# Nanobody replacements against a PLD phosphodiesterase domain-containing protein

The target is a PLD phosphodiesterase domain-containing protein from Campylobacterales.

Target sequence: MDTTVIKLFATLIDTSNFNAKNKAFKENIEKFSNLTAEAIQKQVNLELDLSEGATIETAQHKEYLLYALKNAKQAVYIHSPWVRHKVVKEYEKDIESALQKGIKVSIKYGLKPRNRFEKAPIDPESKMLFDKWDKSYPNFKANTDDNHSKILICDDEFMIVGSFNWLSFGGLADKDGDIRGETSSVVKNLDSIQKEIDKFKK

Starting nanobody binder, numbered sequentially along the chain: QVQLQESGGGLVQPGGSLRLSCAASGDVLSIKVLGWYRQSPGKQRELVATINSEGGTNHVYSVKGRFTISRENAKNAWYLQMNSLKPEDTGVYYCHAKINAWLDSWGQGTQVTVSS

Nothing here is measured: the structures are computed, and every verdict on binding is a prediction from scoring a modeled interface.

## Trial 1: His96→Tyr

Q: How does His96→Tyr, in the binder's CDR3 loop, compare with the starting design, our first incumbent?

A: It is a predicted loss. Tyrosine brings a larger ring and a hydroxyl, but neither design docks reliably, so contacts cannot explain the result. His96 stays.

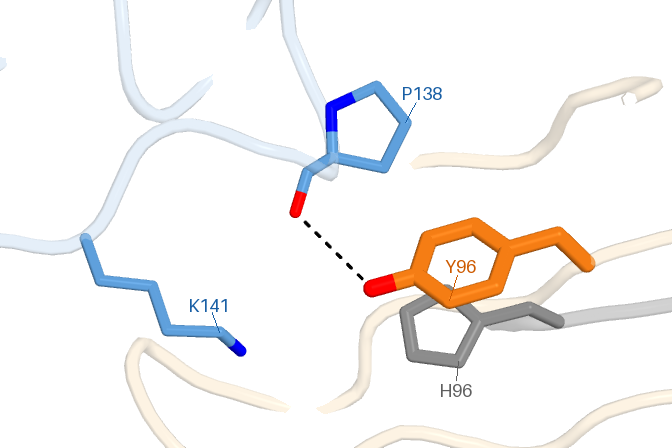
His96→Tyr near target Pro138 and Lys141, with the old side chain gray, the new one orange and target residues blue. Dashes in these pictures mark polar contacts in a single prediction; the discussion ignores those that don't recur across predictions.

## Trial 2: Val33→Ile

Q: What does Val33→Ile do in the binder's CDR1?

A: This replacement is expected to hurt. It adds one carbon to a branched hydrophobic side chain, but the binder's placement remains too uncertain to show why that matters. The incumbent keeps valine.

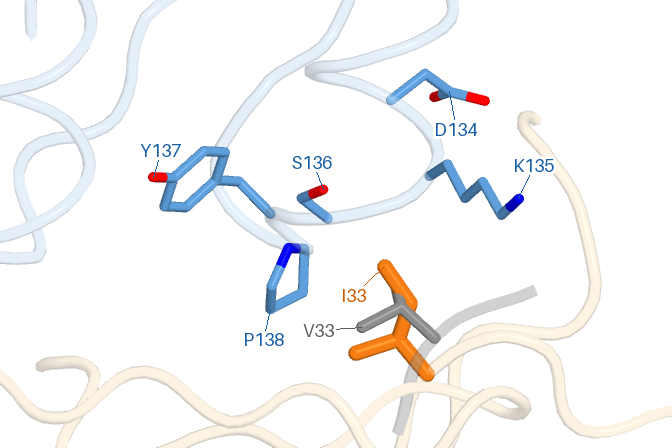
Val33→Ile with target residues Asp134 through Pro138.

## Trial 3: Lys32→Glu

Q: How does the binder fare with Lys32→Glu in CDR1?

A: The variant is inferior by the score, and Lys32 stays. The charge flips from positive to negative, but without a dependable model of either complex, no particular contact can be blamed.

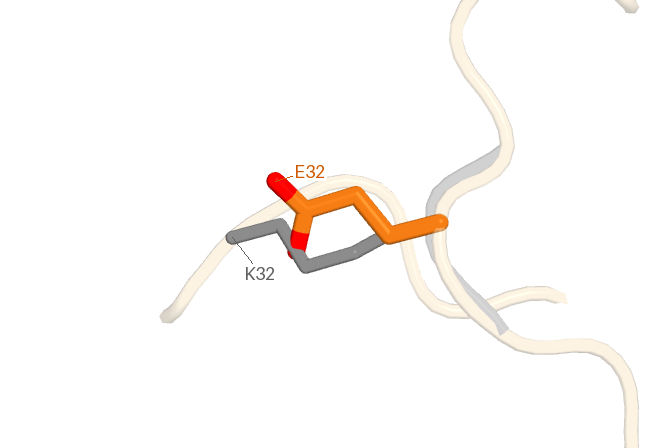
Lys32→Glu, with the old binder laid onto the new pose and no target residue close enough to draw.

## Trial 4: Ser53→Ile

Q: What follows from Ser53→Ile in the binder's CDR2?

A: A predicted gain follows, and this variant becomes the incumbent. The hydrophobic isoleucine has no consistent partner on the target, so its contacts do not explain the improvement. The model does now settle enough to show contacts elsewhere.

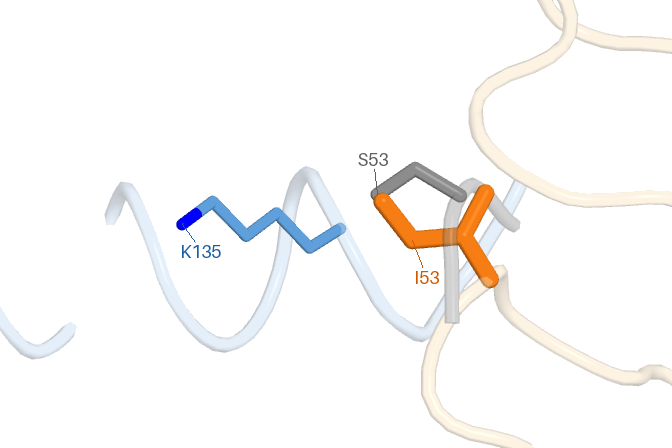
Ser53→Ile with target Lys135.

## Trial 5: Asn58→Met

Q: What is the effect of Asn58→Met, also in CDR2?

A: It is expected to hurt badly. In the incumbent, Asn58 rests against target Gln100, in a helix, and Tyr137, in a loop. With methionine, the binder no longer docks convincingly. A compact polar amide may suit this spot better than a long nonpolar chain. Asn58 remains.

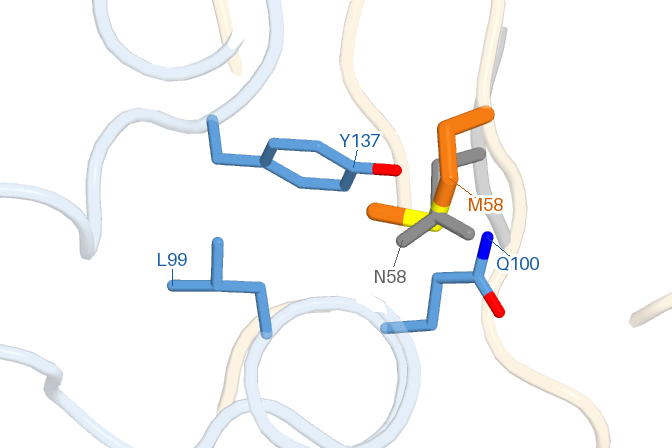
Asn58→Met with target Leu99, Gln100 and Tyr137.

## Trial 6: Lys32→Tyr, Asn58→Leu and Lys98→Met

Q: How do Lys32→Tyr, Asn58→Leu and Lys98→Met, one in each CDR, fare together?

A: They bring a large predicted loss, and none is kept. In the incumbent, both binder lysines form salt bridges with target Asp134. Lys98 also lies against Pro138 and hydrogen-bonds to the backbone of Asp134, Tyr137 and Phe140.

Methionine has similar reach but lacks the charged amine that makes those bonds. That could explain why the pose becomes uncertain, but Asn58 and the charge at 32 are also gone, so the blame cannot be assigned.

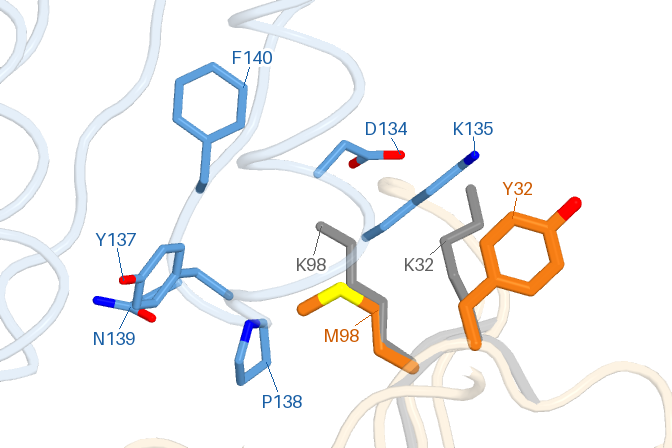
Lys98→Met and Lys32→Tyr laid onto the earlier pose, with target residues including Asp134, Tyr137 and Phe140.

## Trial 7: Thr50→Ile, Asn58→Asp and Ala101→Leu

Q: What comes of combining Thr50→Ile and Asn58→Asp in CDR2 with Ala101→Leu in CDR3?

A: The combination is far inferior by the score, so the incumbent stands. Binder Thr50 sits against target Pro138, Asn58 meets Gln100 and Tyr137, and Ala101 only grazes Lys141 and Asn143. The variant adds hydrophobic bulk at two sites and negative charge at the third, and has no reliable placement. Any of the three could be responsible.

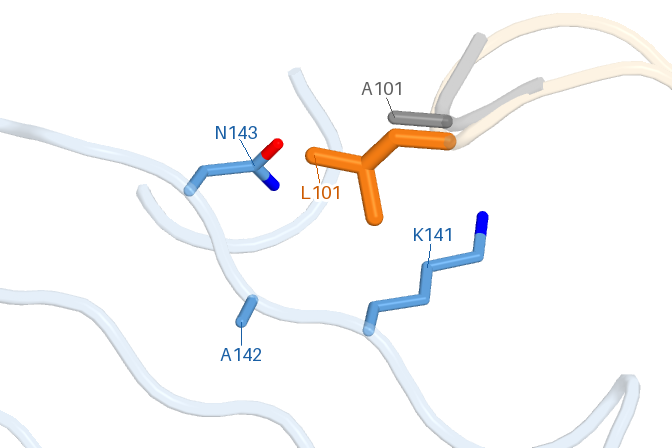
Ala101→Leu laid onto the earlier pose, with target Lys141, Ala142 and Asn143.

## Trial 8: Asn58→Val

Q: How does the binder respond to Asn58→Val in CDR2?

A: The result is a large predicted loss, and asparagine stays. Its packing against target Gln100 and Tyr137 gives way to an uncertain pose. Valine is small, so excess length cannot account for both this result and methionine's. The missing amide is a more plausible common cause.

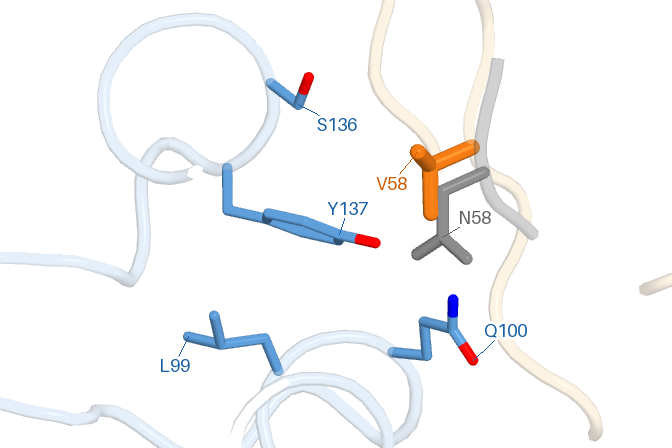
Asn58→Val with target Leu99, Gln100, Ser136 and Tyr137.

## Trial 9: Asn52→Gln

Q: What happens with Asn52→Gln in the binder's CDR2?

A: This replacement is expected to hurt greatly and is dropped. Asn52 only brushes target Lys135 and Ser136, yet extending it by one methylene leaves no trustworthy complex. Such light contacts explain little, though the amide's exact position may matter to the loop's shape or fit.

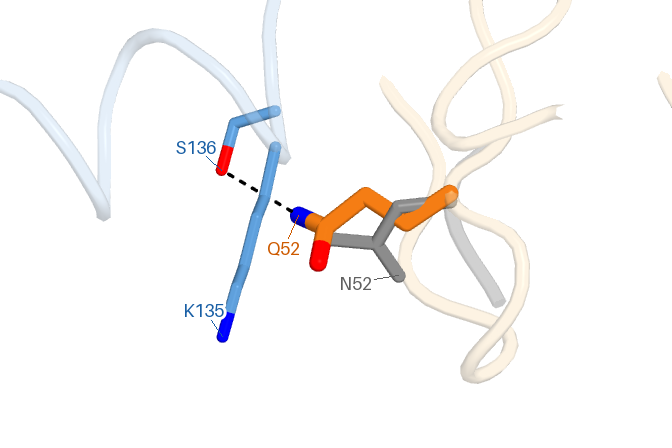
Asn52→Gln with target Lys135 and Ser136.

## Trial 10: Thr50→Trp

Q: What does Thr50→Trp do in the binder's CDR2?

A: It yields a large predicted gain and becomes the incumbent. Threonine packs only against target Pro138. Tryptophan keeps that contact, reaches Gln100 and Tyr137, and hydrogen-bonds to the backbone of Ser136. The indole probably suits this site because it combines a broad face for packing with an NH donor.

Elsewhere, binder Val33 now meets target Tyr137, framework Leu47 meets Pro138, and Asp104 forms a salt bridge with Lys141. Binder Asn58 loses its close packing on Gln100.

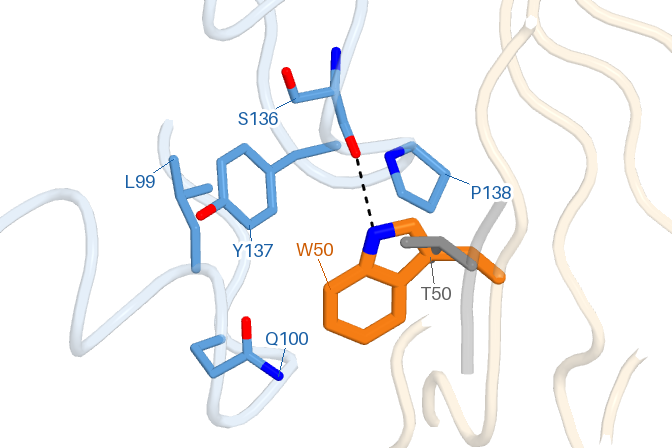
Thr50→Trp with target Leu99, Gln100, Ser136, Tyr137 and Pro138.

## Trial 11: His96→Trp

Q: How does His96→Trp in CDR3 compare with the incumbent?

A: By the score, it is far inferior, and His96 remains. Histidine makes only glancing contact with target Pro138, while the tryptophan variant finds no dependable pose. The fused rings may be too wide for this position.

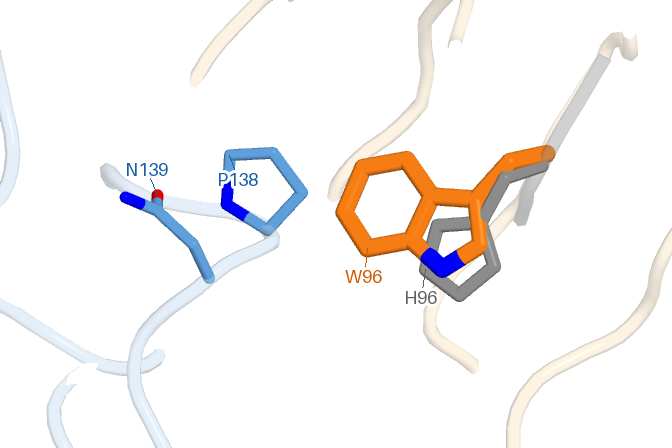
His96→Trp laid onto the earlier pose, with target Pro138 and Asn139.

## Trial 12: Val33→Tyr, Trp50→Tyr and Asn58→Leu

Q: What is the joint effect of Val33→Tyr in CDR1 with Trp50→Tyr and Asn58→Leu in CDR2?

A: The set is expected to hurt severely and is discarded. In the incumbent, Val33 nestles against target Lys135, Tyr137 and Pro138, Trp50 spans Gln100 and the same loop, and Asn58 skims Gln100. The variant does not dock reliably. Crowding at 33, losing the indole at 50 and losing the amide at 58 are all plausible causes that this trial cannot separate.

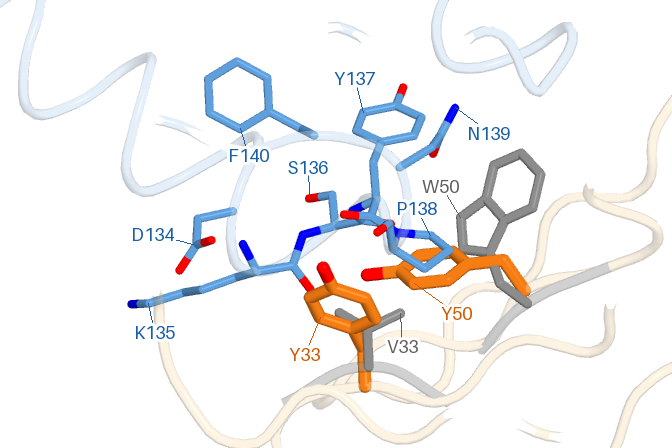
Val33→Tyr and Trp50→Tyr laid onto the earlier pose, with target residues Asp134 through Phe140.

## Trial 13: Asn58→Ile

Q: With Trp50 present, how does the binder fare with Asn58→Ile?

A: The predicted loss is large, and the incumbent is unchanged. Asn58 now makes only faint contact with target Gln100, yet isoleucine leaves the pose unresolved. Three different nonpolar residues have each lost as single replacements here, suggesting that asparagine's polarity or its influence on CDR2 matters more than its packing.

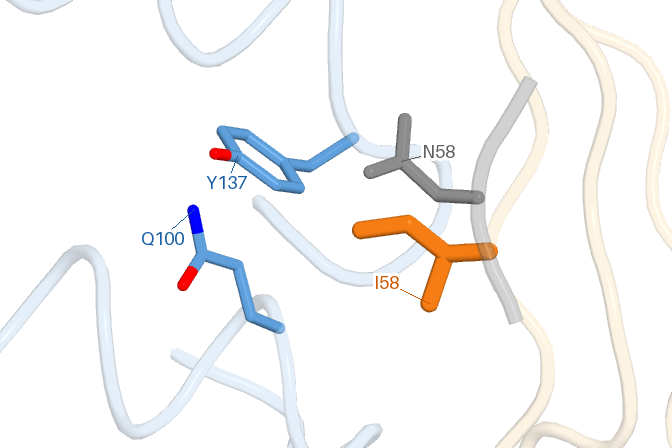
Asn58→Ile with target Gln100 and Tyr137.

## Trial 14: Lys32→Phe

Q: What results from Lys32→Phe in the binder's CDR1?

A: The variant is superior by the score and takes over as incumbent. Lysine's salt bridge with target Asp134 gives way to a ring resting against Asp134 and Lys135. Binder Val33 also gains packing on Ser136, and Lys98 on Asp134.

An exposed salt bridge competes with water, so covering this helix surface may be worth more, especially while Lys98 still pairs with Asp134's charge.

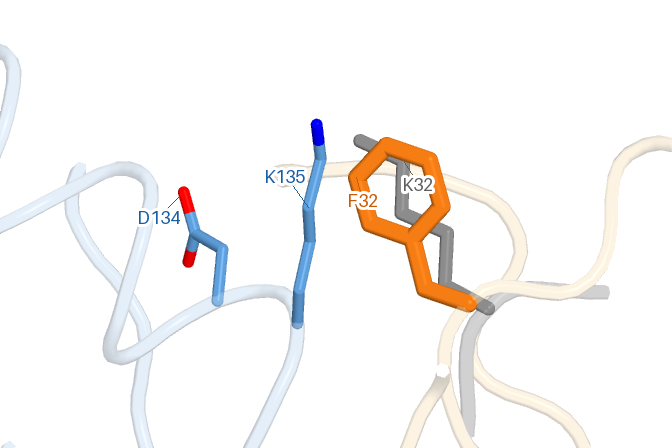
Lys32→Phe with target Asp134 and Lys135.

## Trial 15: Ala101→Pro

Q: How does Ala101→Pro in CDR3 affect the design?

A: It is a predicted loss, so alanine stays. Ala101 lightly touches target Asp134, Lys141, Ala142 and Asn143, while proline grazes only the first two. Those contacts are too faint to settle the cause, but proline may constrain the loop awkwardly without adding useful packing.

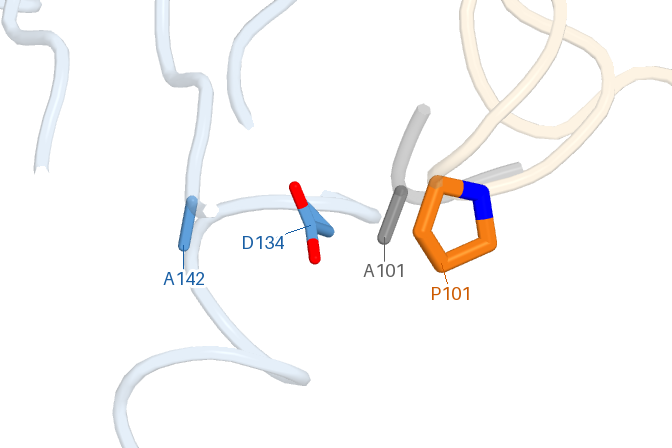
Ala101→Pro with target Asp134 and Ala142.

## Trial 16: Lys98→Pro

Q: What does the binder's CDR3 replacement Lys98→Pro do?

A: It is expected to hurt greatly, and Lys98 is retained. Lysine lies against target Asp134 and Pro138, forms a salt bridge with Asp134, and hydrogen-bonds to the backbone of Asp134, Tyr137 and Phe140. Proline cannot supply that network, and the pose becomes uncertain. Losing the amine would fit both this trial and the one containing Met98, though proline may also distort the binder's backbone.

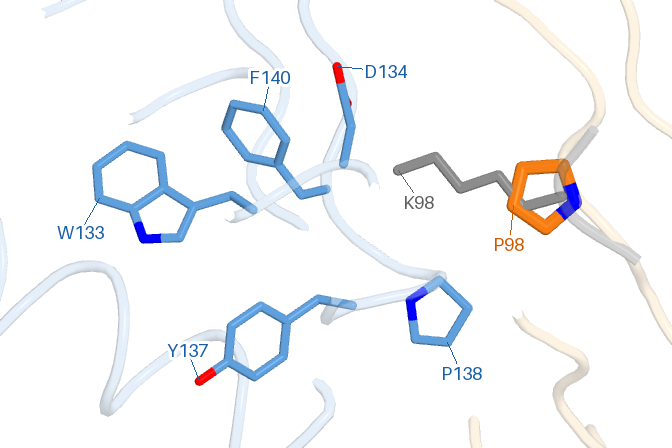
Lys98→Pro laid onto the earlier pose, with target Trp133, Asp134, Tyr137, Pro138 and Phe140.

## Trial 17: Ile53→Ser, His96→Tyr and Ala101→His

Q: How do Ile53→Ser in CDR2 and His96→Tyr and Ala101→His in CDR3 fare together?

A: They give a predicted gain, and all three enter the incumbent. Ile53 by now packs against target Lys135 and shares a backbone-to-backbone hydrogen bond with it. Serine keeps both and adds a side-chain hydrogen bond to that backbone. Tyr96 preserves histidine's packing on Pro138 and adds a hydrogen bond to target Lys141.

Where alanine only skims the surface, His101 packs against target Asp131 and Asp134, hydrogen-bonds to Asp134, and bonds through its backbone to Lys201. Binder Lys98 gives up its packing on Asp134.

The added polar contacts plausibly explain the gain, but no replacement can be credited alone. His96→Tyr is a predicted loss in the starting design, so it either depends on its surroundings or is outweighed here.

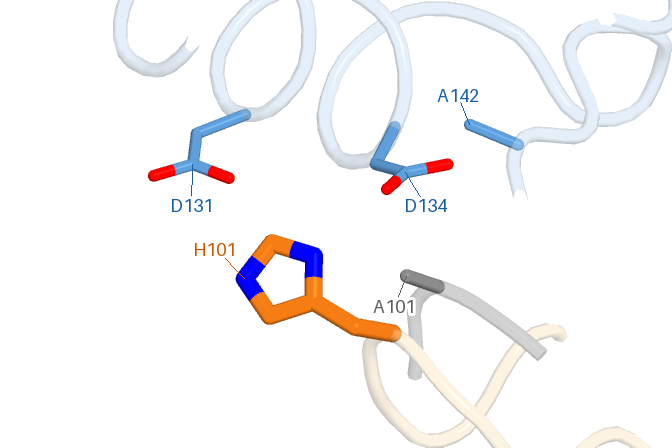
Ala101→His with target Asp131, Asp134 and Ala142.

## The final design

The best design overall comes from trial 17. It carries Lys32→Phe, Thr50→Trp, His96→Tyr and Ala101→His, with position 53 back to serine. It is far superior to the start by the score, and its interface is modeled with confidence.

Final sequence: QVQLQESGGGLVQPGGSLRLSCAASGDVLSIFVLGWYRQSPGKQRELVAWINSEGGTNHVYSVKGRFTISRENAKNAWYLQMNSLKPEDTGVYYCYAKINHWLDSWGQGTQVTVSS

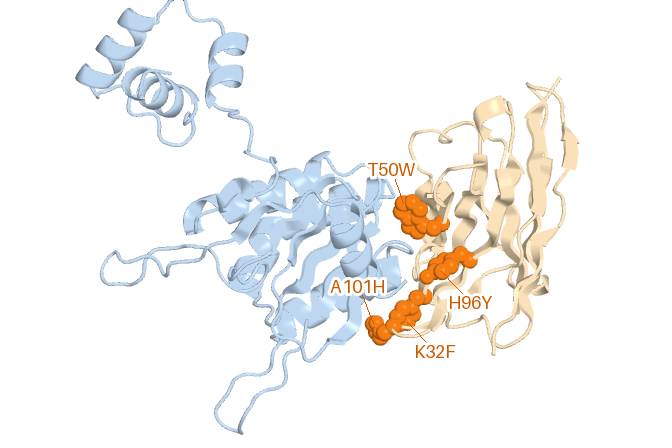
The whole final complex, with the target pale blue, the binder pale orange and side chains that differ from the start as orange spheres.

## What this target wants from a binder

The predictions favor a binder centered on target Asp134 through Lys141, where a helix runs through a loop into a strand. They favor tryptophan at binder position 50, covering Gln100, Tyr137 and Pro138 while bonding to Ser136's backbone, and lysine at 98, engaging Asp134 and the nearby backbone. Phenylalanine suits 32, with compact valine at 33.

Around this core, the models favor short amides at binder 52 and 58, which end up packing on target Ser136 and hydrogen-bonding to Gln100, respectively. Ser53, Tyr96 and His101 supply hydrogen bonds but are supported only as a group. Binder Leu47 packs against target Gly102, Pro138 and Asn139, Asp104 pairs with Lys141, and Gln44 bonds to Gln74, though these three positions go untested.

The predictions argue against nonpolar residues at 58, a longer amide at 52, tryptophan at 96, and proline at 98 or 101. Glutamate at 32 and isoleucine at 33 are also disfavored, on evidence from uncertain poses. Added bulk looks most useful where its shape and hydrogen-bonding groups match the target's surface.